# Reading a Nanobody Interface One Substitution at a Time

The target is a cyclic-phosphate processing Receiver domain-containing protein from Flavobacteriaceae.

Target sequence: MKKLFLDDVRTIDMIYDKSMESEFDIVRTFDEFVAYINKNGLPNYISFDNDLGLGEDGKIAPDGLAAAKWLVYESGLDLKDLEFYVHSANPVAAEQIKGLLTNYIKHLKATE

The binder is a nanobody, and each chain is numbered sequentially from its first residue.

Starting nanobody sequence: QVQLQESGGGLVQAGGSLRLSCAASGRTLSDYFIGWFRQAPGKEREFVATVDWSTGFKVYADFVKGRFTLSRDNAKNMVYLQMNSLKPEDTAVYYCGAISSSSTSLKSSSADYWGQGTQVTVSS

This is the structural model for those sequences.
Amino acid sequence: MKKLFLDDVRTIDMIYDKSMESEFDIVRTFDEFVAYINKNGLPNYISFDNDLGLGEDGKIAPDGLAAAKWLVYESGLDLKDLEFYVHSANPVAAEQIKGLLTNYIKHLKATE
Amino acid sequence: QVQLQESGGGLVQAGGSLRLSCAASGRTLSDYFIGWFRQAPGKEREFVATVDWSTGFKVYADFVKGRFTLSRDNAKNMVYLQMNSLKPEDTAVYYCGAISSSSTSLKSSSADYWGQGTQVTVSS
Repeated sequence: MKKLFLDDVRTIDMIYDKSMESEFDIVRTFDEFVAYINKNGLPNYISFDNDLGLGEDGKIAPDGLAAAKWLVYESGLDLKDLEFYVHSANPVAAEQIKGLLTNYIKHLKATE
Repeated sequence: QVQLQESGGGLVQAGGSLRLSCAASGRTLSDYFIGWFRQAPGKEREFVATVDWSTGFKVYADFVKGRFTLSRDNAKNMVYLQMNSLKPEDTAVYYCGAISSSSTSLKSSSADYWGQGTQVTVSS
């Protein structure tokens, strides 16, 4: 199963070595993220940006933190073996995403 | 500052195994991704596998998945790369590298610290 890259504009080779480009599928929005995972299941690795630009209504689109929250609170998926990286330059958002997923996954592993 | 020292390289027949070790020392290792890159002659240094020191989460390049396993020993500040089913294409100098957790990239150009490298040679 491919790794998943959530970013509204960037390409894989901006974040990862070019040799890893074919390892990823790219989703550009929150809605695409949800649709991808509902169709294909949970990837073993997700790389998160936070800022995903504007939605169709011209307002701020749901961001990478919203995607992480959807995984934890709404998806119903077992995240125990999920690996991830946050490639956002926004340090507050990066810490929020990292903290949410890390704490939840540690909780899951502790209740095994 | 972080210091990294690799060991465990050598000559091995195709299909064989080696275990590389990286001794990490310094302050705030938890601020880093630490792991392995490799460089074959005439090529750029490429990502192999890293671990986020604070979380234990790992990422592997697909070309080594299922053959290489990254592990760490927190008490000893060691990172290990167990390499199985080695192929001649795996011949390279293997480097331990440290990338700041504040980095937005896991490319080799983002590493702040490197070890000296250890040669792995896989003969056919």

Every structure and every binding outcome below is computed by a structure prediction model, not measured, so whether any of these designs really binds is unknown.

## 1. Asparagine in place of Lys107

Lys107 sits in CDR3 of the nanobody. What happens with asparagine in place of Lys107, a shorter side chain that is polar but uncharged?

Prediction: this design is predicted to bind more weakly than the starting design, which remains the running best. Lys107 uses its side chain to hydrogen-bond to the backbone of the target's Asp13, and it also rests against the target's Ile15 and Tyr16. With Asn107 the model cannot settle on a placement. A likely reason is the loss of a positive charge close to acidic Asp13.

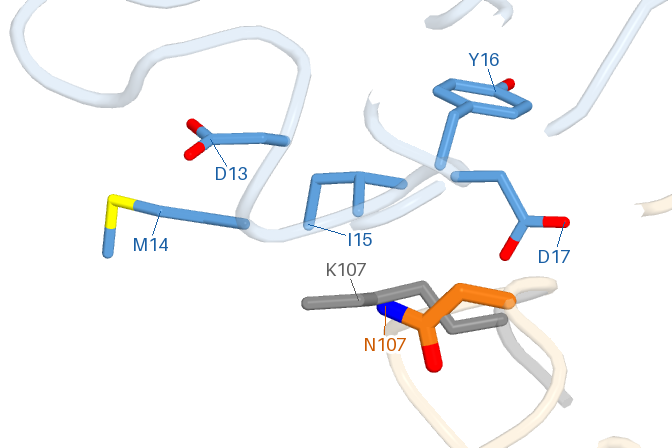
Asparagine in place of the binder's Lys107, near target residues Asp13, Met14, Ile15, Tyr16 and Asp17; the old side chain is gray, the new one orange and the target blue. Each close-up shows one of several predicted models, with close polar atoms joined by dashes; some don't hold up in repeat predictions, and the text doesn't count them.

## 2. Tryptophan in place of Thr104, phenylalanine in place of Leu106

Both positions are in CDR3, two residues apart. How does the loop fare with two large aromatic side chains at once?

Prediction: the pair is predicted to be very harmful, and the starting design stays the running best. Thr104 lies against the target's His87 and Ala89. Leu106 pairs backbone to backbone with Ile15 and nestles against Tyr16 and Tyr85. Neither new residue gets a reliable position. The added bulk may be too much for this surface, but the two substitutions arrive together, so neither can be singled out.

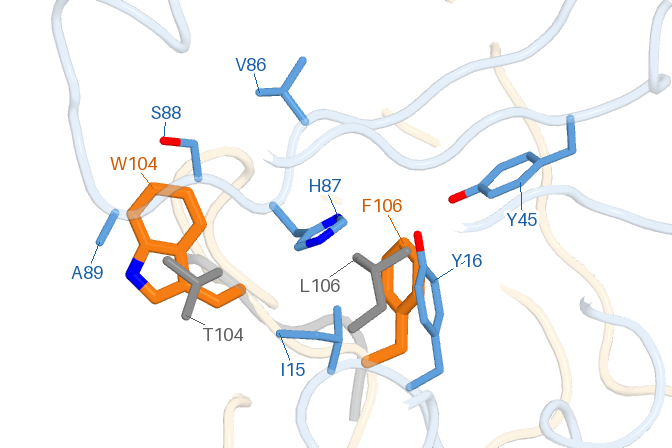
Tryptophan in place of Thr104 and phenylalanine in place of Leu106, with target residues Ile15, Tyr16, Tyr45, Val86, His87, Ser88 and Ala89.

## 3. Glutamate in place of Lys107

Here is Lys107 again, still in its original form. What if its positive charge becomes a negative one, with glutamate in place of Lys107?

Prediction: this design is predicted to bind far more weakly, so the running best is unchanged. The lysine's hydrogen bond to the backbone of Asp13 and its contacts with Ile15 and Tyr16 are what is at stake, and the model finds no dependable pose for Glu107. The probable cause is charge: a glutamate here would be expected to repel the target's Asp13 and nearby Asp17.

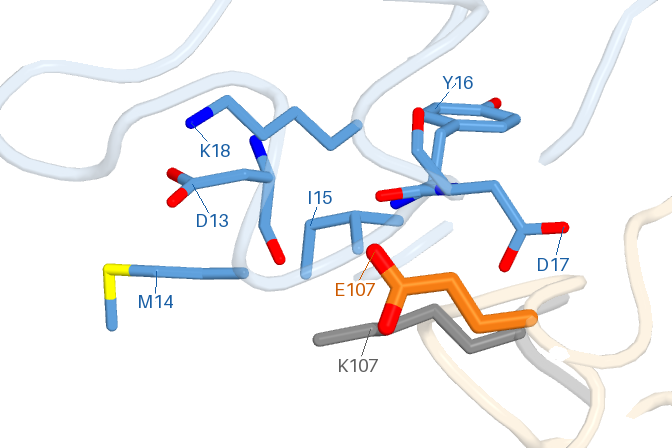
Glutamate in place of Lys107, laid onto the earlier design's pose, with target residues Asp13, Met14, Ile15, Tyr16, Asp17 and Lys18.

## 4. Tryptophan in place of Ser105

Ser105 is a small polar residue in the middle of CDR3. Can the loop take tryptophan in place of Ser105?

Prediction: the substitution is predicted to be severely harmful, and the starting design is kept. Ser105 touches the target's Ile15 and hydrogen-bonds to that residue's backbone through its side chain, while its own backbone hydrogen-bonds to Tyr85. Once Trp105 is in place, the model loses confidence in the arrangement. Size is the simplest explanation: tryptophan is probably too large for a spot where serine sits so close to the target.

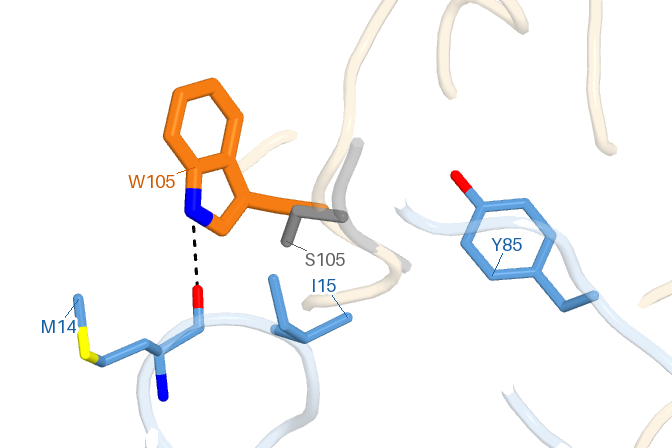
Tryptophan in place of Ser105, with target residues Met14, Ile15 and Tyr85.

## 5. Leucine in place of Val59

Val59 lies in CDR2. Leucine is also greasy, but one carbon larger. What does leucine in place of Val59 do?

Prediction: this design is predicted to bind much more tightly, and it becomes the running best, so Leu59 is carried forward. Val59 rests against only one target residue, Tyr45. Leu59 reaches Tyr45 and also Lys3, Tyr16 and Met20. The gain plausibly comes from this wider nonpolar contact.

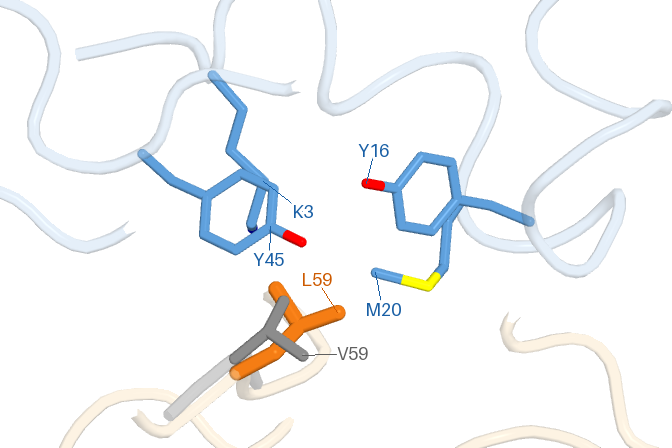
Leucine in place of Val59, with target residues Lys3, Tyr16, Met20 and Tyr45.

## 6. Phenylalanine in place of Leu59

If leucine is larger than valine, phenylalanine is larger still. Where does the running best go with phenylalanine in place of Leu59?

Prediction: it is predicted to bind far more weakly, and Leu59 stays. Phe59 keeps Tyr45 and meets Phe84, but gives up Lys3, Tyr16 and Met20. Its neighbors suffer too: the backbone hydrogen bonds from Lys58 to Glu83, Tyr60 to Lys3 and Asp62 to Glu23 all disappear. Phe47 and Ala61 pick up contacts with Ser19, while the binder's Glu46 ends up near the like-charged Asp17. The bulky ring probably does not fit where leucine does, and CDR2 shifts as a result.

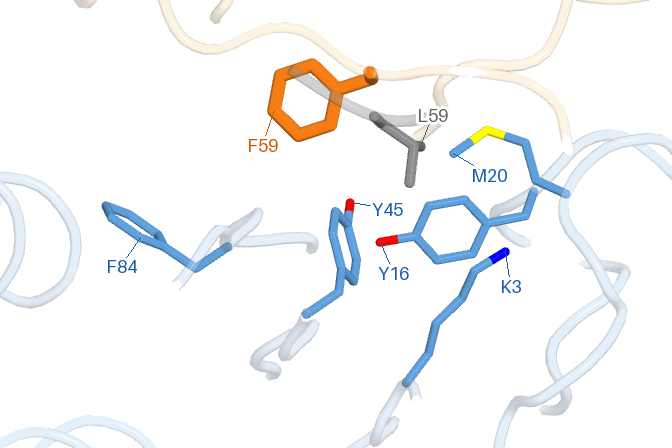
Phenylalanine in place of Leu59, with target residues Lys3, Tyr16, Met20, Tyr45 and Phe84.

## 7. Asparagine in place of Ser108

Ser108 comes late in CDR3. Asparagine is polar too, only bigger. Is asparagine in place of Ser108 an even trade?

Prediction: the substitution is predicted to be strongly harmful, and the running best does not change. Ser108 hydrogen-bonds to the target's Asp17 through its backbone, which asparagine also has, yet the model gives no trustworthy position for Asn108. The contacts alone do not explain so large a drop.

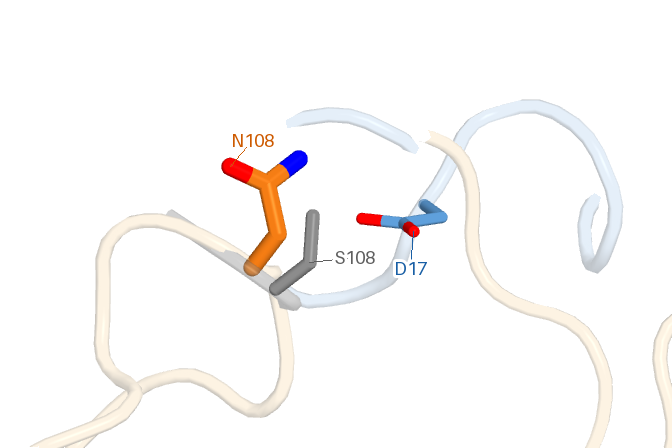
Asparagine in place of Ser108, with target residue Asp17.

## 8. Asparagine in place of Leu106

Leu106 is a greasy residue in CDR3. What follows from a polar side chain, asparagine in place of Leu106?

Prediction: this design is predicted to bind far more weakly, and Leu106 is retained. Leucine's side chain lies against two target aromatics, Tyr16 and Tyr85, while its backbone pairs with that of Ile15. The model cannot place Asn106 with confidence. A polar side chain is likely a poor match for this largely nonpolar contact.

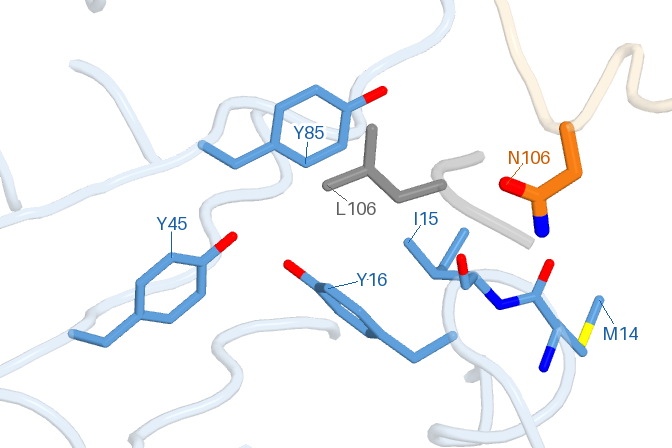
Asparagine in place of Leu106, laid onto the earlier design's pose, with target residues Met14, Ile15, Tyr16, Tyr45 and Tyr85.

## 9. Proline in place of Thr104

Thr104 sits toward the start of the CDR3 contact region. How does the loop respond to a rigid residue, proline in place of Thr104?

Prediction: it is predicted to be harmful, though less drastically than the asparagine at 106, and Thr104 stays. In the running best, Thr104 rests against the target's Ala89. Pro104 loses that contact and only grazes Ile15, Tyr85 and His87. The weaker hold on this edge of the target may account for the result.

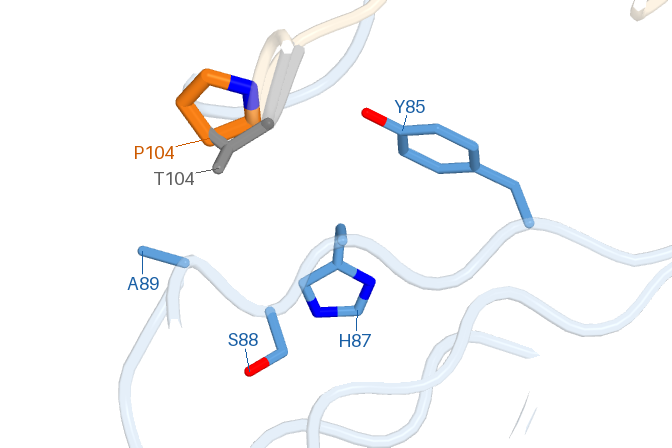
Proline in place of Thr104, with target residues Tyr85, His87, Ser88 and Ala89.

## 10. Tyrosine in place of Leu59

Back in CDR2, what about an aromatic ring that carries a hydroxyl, tyrosine in place of Leu59?

Prediction: this design is predicted to bind much more weakly, so Leu59 is kept. The leucine's contacts with Lys3, Tyr16, Met20 and Tyr45 have no reliable replacement, because the model does not settle on a pose for Tyr59. As with phenylalanine, the ring is probably too bulky here.

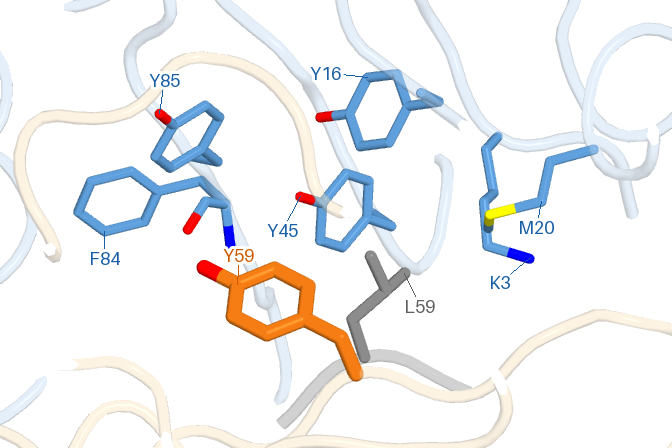
Tyrosine in place of Leu59, laid onto the earlier design's pose, with target residues Lys3, Tyr16, Met20, Tyr45, Phe84 and Tyr85.

## 11. Serine in place of Thr55

Thr55 belongs to CDR2. Does it matter if the side chain loses one methyl group, with serine in place of Thr55?

Prediction: the substitution is predicted to be harmless, with binding about the same, and the running best keeps Thr55. The threonine makes only light contact with the target's Lys98 and Thr102, and Ser55 still brushes Thr102. Elsewhere, Lys107 comes to rest against Asp17. So little contact changes at position 55 that a neutral result is unsurprising.

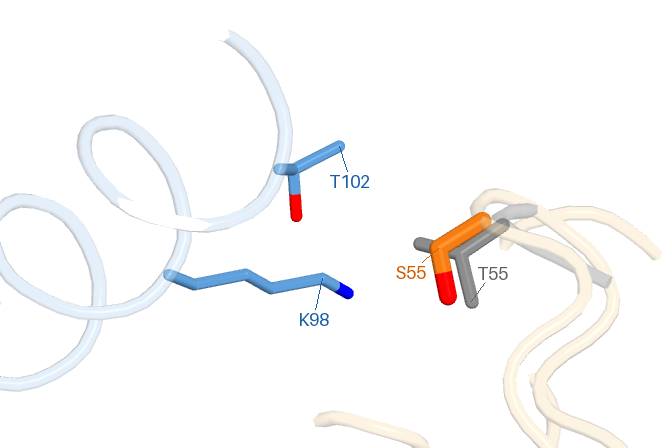
Serine in place of Thr55, with target residues Lys98 and Thr102.

## 12. Serine in place of Lys58, valine in place of Leu106

One substitution is in CDR2, the other in CDR3, and both shorten a side chain. What do they do together?

Prediction: the pair is predicted to bind more weakly, and neither substitution is carried forward. Position 58 keeps its backbone hydrogen bond to Glu83, and Val106 touches the same target residues as Leu106: Ile15, Tyr16 and Tyr85. Lys107 gains contact with Asp17, but Ser105 loses its backbone hydrogen bond to Tyr85. That loss may contribute, though the contacts do not show which substitution is responsible.

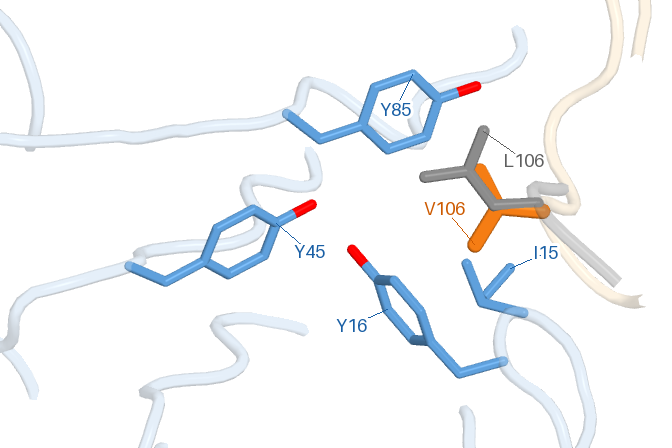
Valine in place of Leu106, with target residues Ile15, Tyr16, Tyr45 and Tyr85.

## 13. Alanine in place of Ser54, serine in place of Thr55

These neighbors in CDR2 both become smaller. Does the running best notice?

Prediction: binding is predicted to stay about the same, and the running best remains as it was. Ser54 and Thr55 only skim the target, at Lys98 and Thr102, and their replacements make no lasting contact. The salt bridge from the binder's Asp52 to Lys98 also goes, while Lys107 and Ser108 gain contacts with Asp17. Those gains may offset the losses.

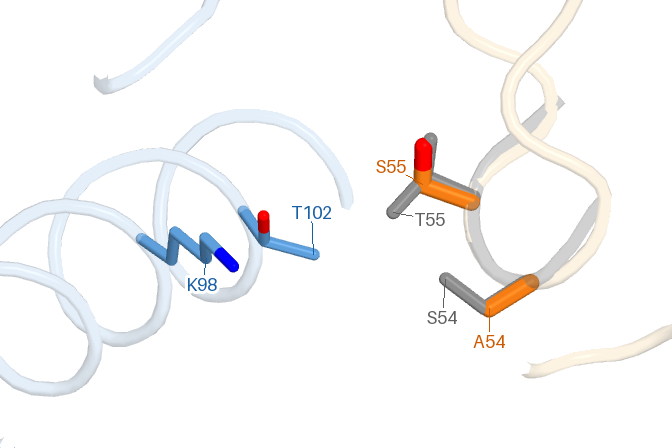
Alanine in place of Ser54 and serine in place of Thr55, with target residues Lys98 and Thr102.

## 14. Leucine in place of Lys107

Position 107 in CDR3 still holds lysine. What if it turns greasy, with leucine in place of Lys107?

Prediction: the change is predicted to be highly harmful, and Lys107 stays. Leucine cannot make the side-chain hydrogen bond to the backbone of Asp13, and it has no positive charge to offer this acidic neighborhood. The model finds no dependable placement for Leu107, despite the nonpolar surface that Ile15 and Tyr16 provide.

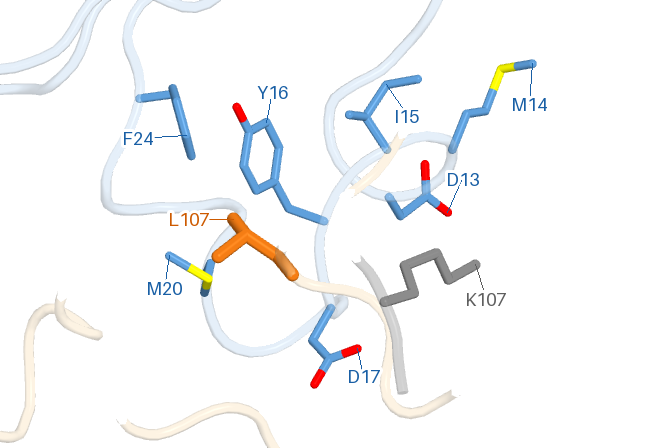
Leucine in place of Lys107, laid onto the earlier design's pose, with target residues Asp13, Met14, Ile15, Tyr16, Asp17, Met20 and Phe24.

## 15. Serine in place of Phe57

Phe57 is a large aromatic residue in CDR2. What is the effect of a small polar one, serine in place of Phe57?

Prediction: this design is predicted to bind more tightly, and it becomes the running best, now carrying Leu59 and Ser57. The contacts do not explain why. Phe57 lies against Glu83, Phe84 and Ile105, whereas Ser57 just touches the first two. The Asp52 salt bridge to Lys98 and the Ser105 backbone hydrogen bond to Tyr85 are lost as well.

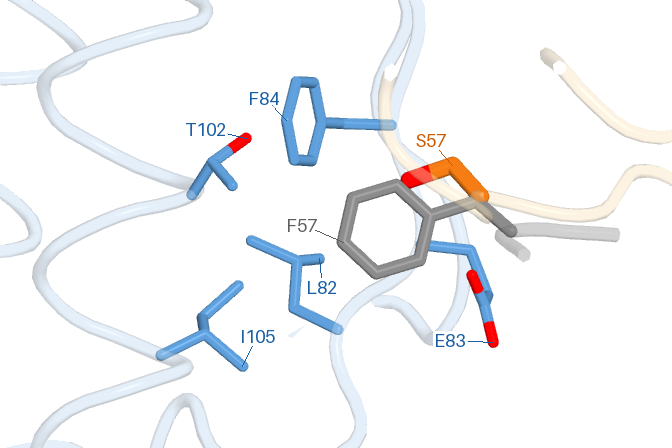
Serine in place of Phe57, with target residues Leu82, Glu83, Phe84, Thr102 and Ile105.

## 16. Tyrosine in place of Leu59, now beside Ser57

With a smaller residue at position 57, is there a place for tyrosine in place of Leu59?

Prediction: it is still predicted to bind far more weakly, and the running best keeps Leu59. This time the model shows where the ring goes. Tyr59 rests against Tyr45 and its side chain hydrogen-bonds to the backbone of Phe84, but contact with Lys3, Tyr16 and Met20 is gone, as is Tyr60's backbone hydrogen bond to Lys3. The one new hydrogen bond apparently does not make up for those losses.

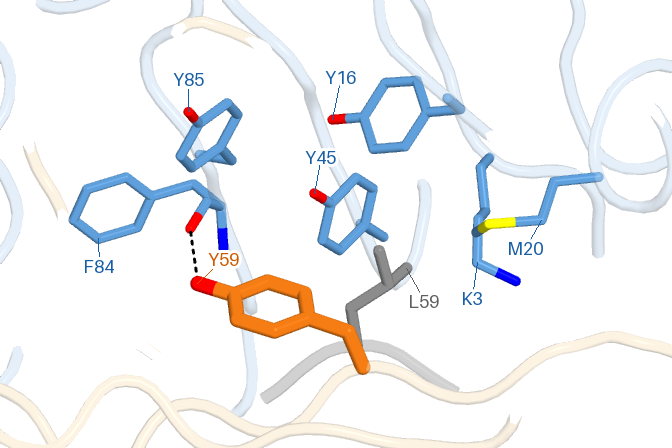
Tyrosine in place of Leu59 in the design with Ser57, with target residues Lys3, Tyr16, Met20, Tyr45, Phe84 and Tyr85.

## 17. Tyrosine in place of Lys107

Tyrosine is large and can still form hydrogen bonds. Does tyrosine in place of Lys107 serve the CDR3 loop?

Prediction: the substitution is predicted to be very harmful, so Lys107 remains. In the running best, the lysine hydrogen-bonds to the backbone of Asp13 and lies against Met14 and Tyr16. No confident position emerges for Tyr107. It too lacks lysine's positive charge, which may be what this site misses.

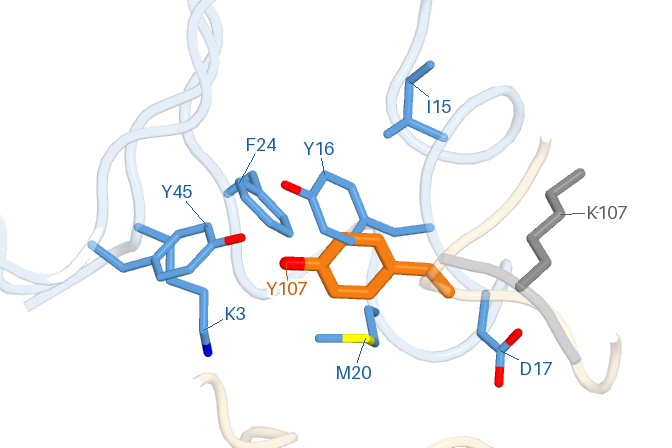
Tyrosine in place of Lys107, laid onto the earlier design's pose, with target residues Lys3, Ile15, Tyr16, Asp17, Met20, Phe24 and Tyr45.

## 18. Alanine in place of Phe33, isoleucine in place of Thr104

Phe33, in CDR1, shrinks while Thr104, in CDR3, becomes larger and greasier. What is the net effect?

Prediction: the pair is predicted to be helpful, giving tighter binding, and both substitutions enter the running best. Phe33 lies against Tyr85, and Ala33 makes no steady contact. Ile104 keeps His87 and Ala89 and adds Ser88. Ser57, Ser105 and Lys107 each gain a hydrogen bond, to Phe84, Tyr85 and Ile15, while Ser103 loses its own to Tyr85. Ile104's broader nonpolar contact may help, but the credit cannot be divided between the two.

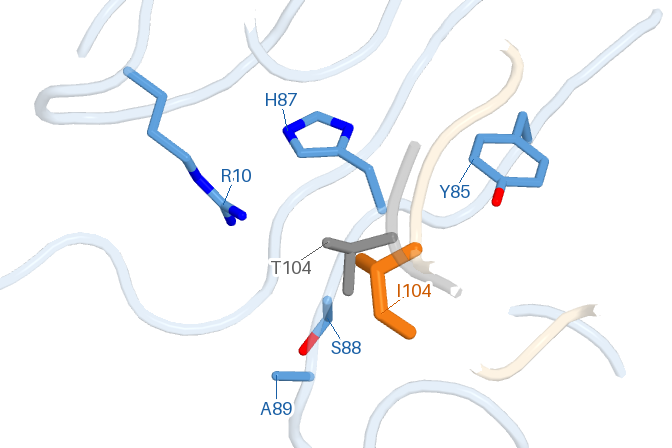
Isoleucine in place of Thr104, with target residues Arg10, Tyr85, His87, Ser88 and Ala89.

## The overall best

The last running best is the overall best. It carries Ala33, Ser57, Leu59 and Ile104, and is predicted to bind far more tightly than the starting design, with a confidently modelled interface.

Final nanobody sequence: QVQLQESGGGLVQAGGSLRLSCAASGRTLSDYAIGWFRQAPGKEREFVATVDWSTGSKLYADFVKGRFTLSRDNAKNMVYLQMNSLKPEDTAVYYCGAISSSSISLKSSSADYWGQGTQVTVSS

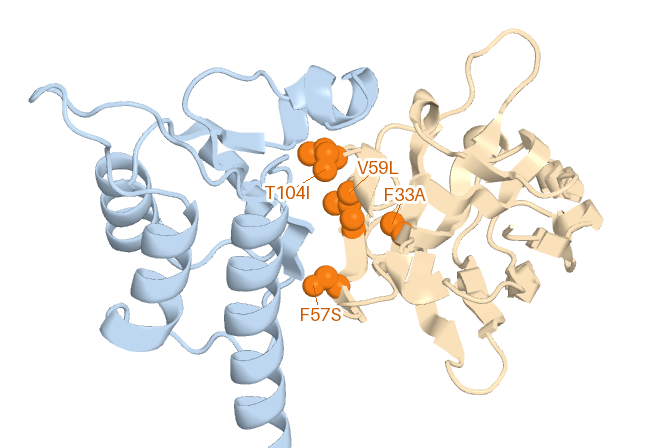
The whole final complex, with the target pale blue, the binder pale orange and the side chains that differ from the start shown as orange spheres.

## What this target wants from a binder

The predictions favor a CDR3 that follows the target's 13 to 17 stretch closely. Position 107 wants lysine: asparagine, glutamate, leucine and tyrosine are all predicted to be harmful, and all lack its positive charge. Position 106 favors a greasy side chain between Tyr16 and Tyr85, with leucine the safest choice; asparagine does badly, while phenylalanine and valine were tried only alongside other substitutions. Positions 105 and 108 favor serine over the larger residues tried.

In CDR2, position 59 wants a mid-sized greasy residue. Leucine is predicted to beat valine, and both aromatic rings are predicted to be strongly harmful. Nearby, the backbone hydrogen bonds of residues 58, 60 and 62 seem worth preserving, as does the salt bridge from Asp62 to Lys3, though none was tested on its own.

Other positions are more forgiving. Serine is predicted to beat phenylalanine at 57 for reasons the contacts leave open, and small changes at 54 and 55 are predicted to be harmless. Isoleucine at 104 and alanine at 33 look promising only as a pair, while proline at 104 is best avoided.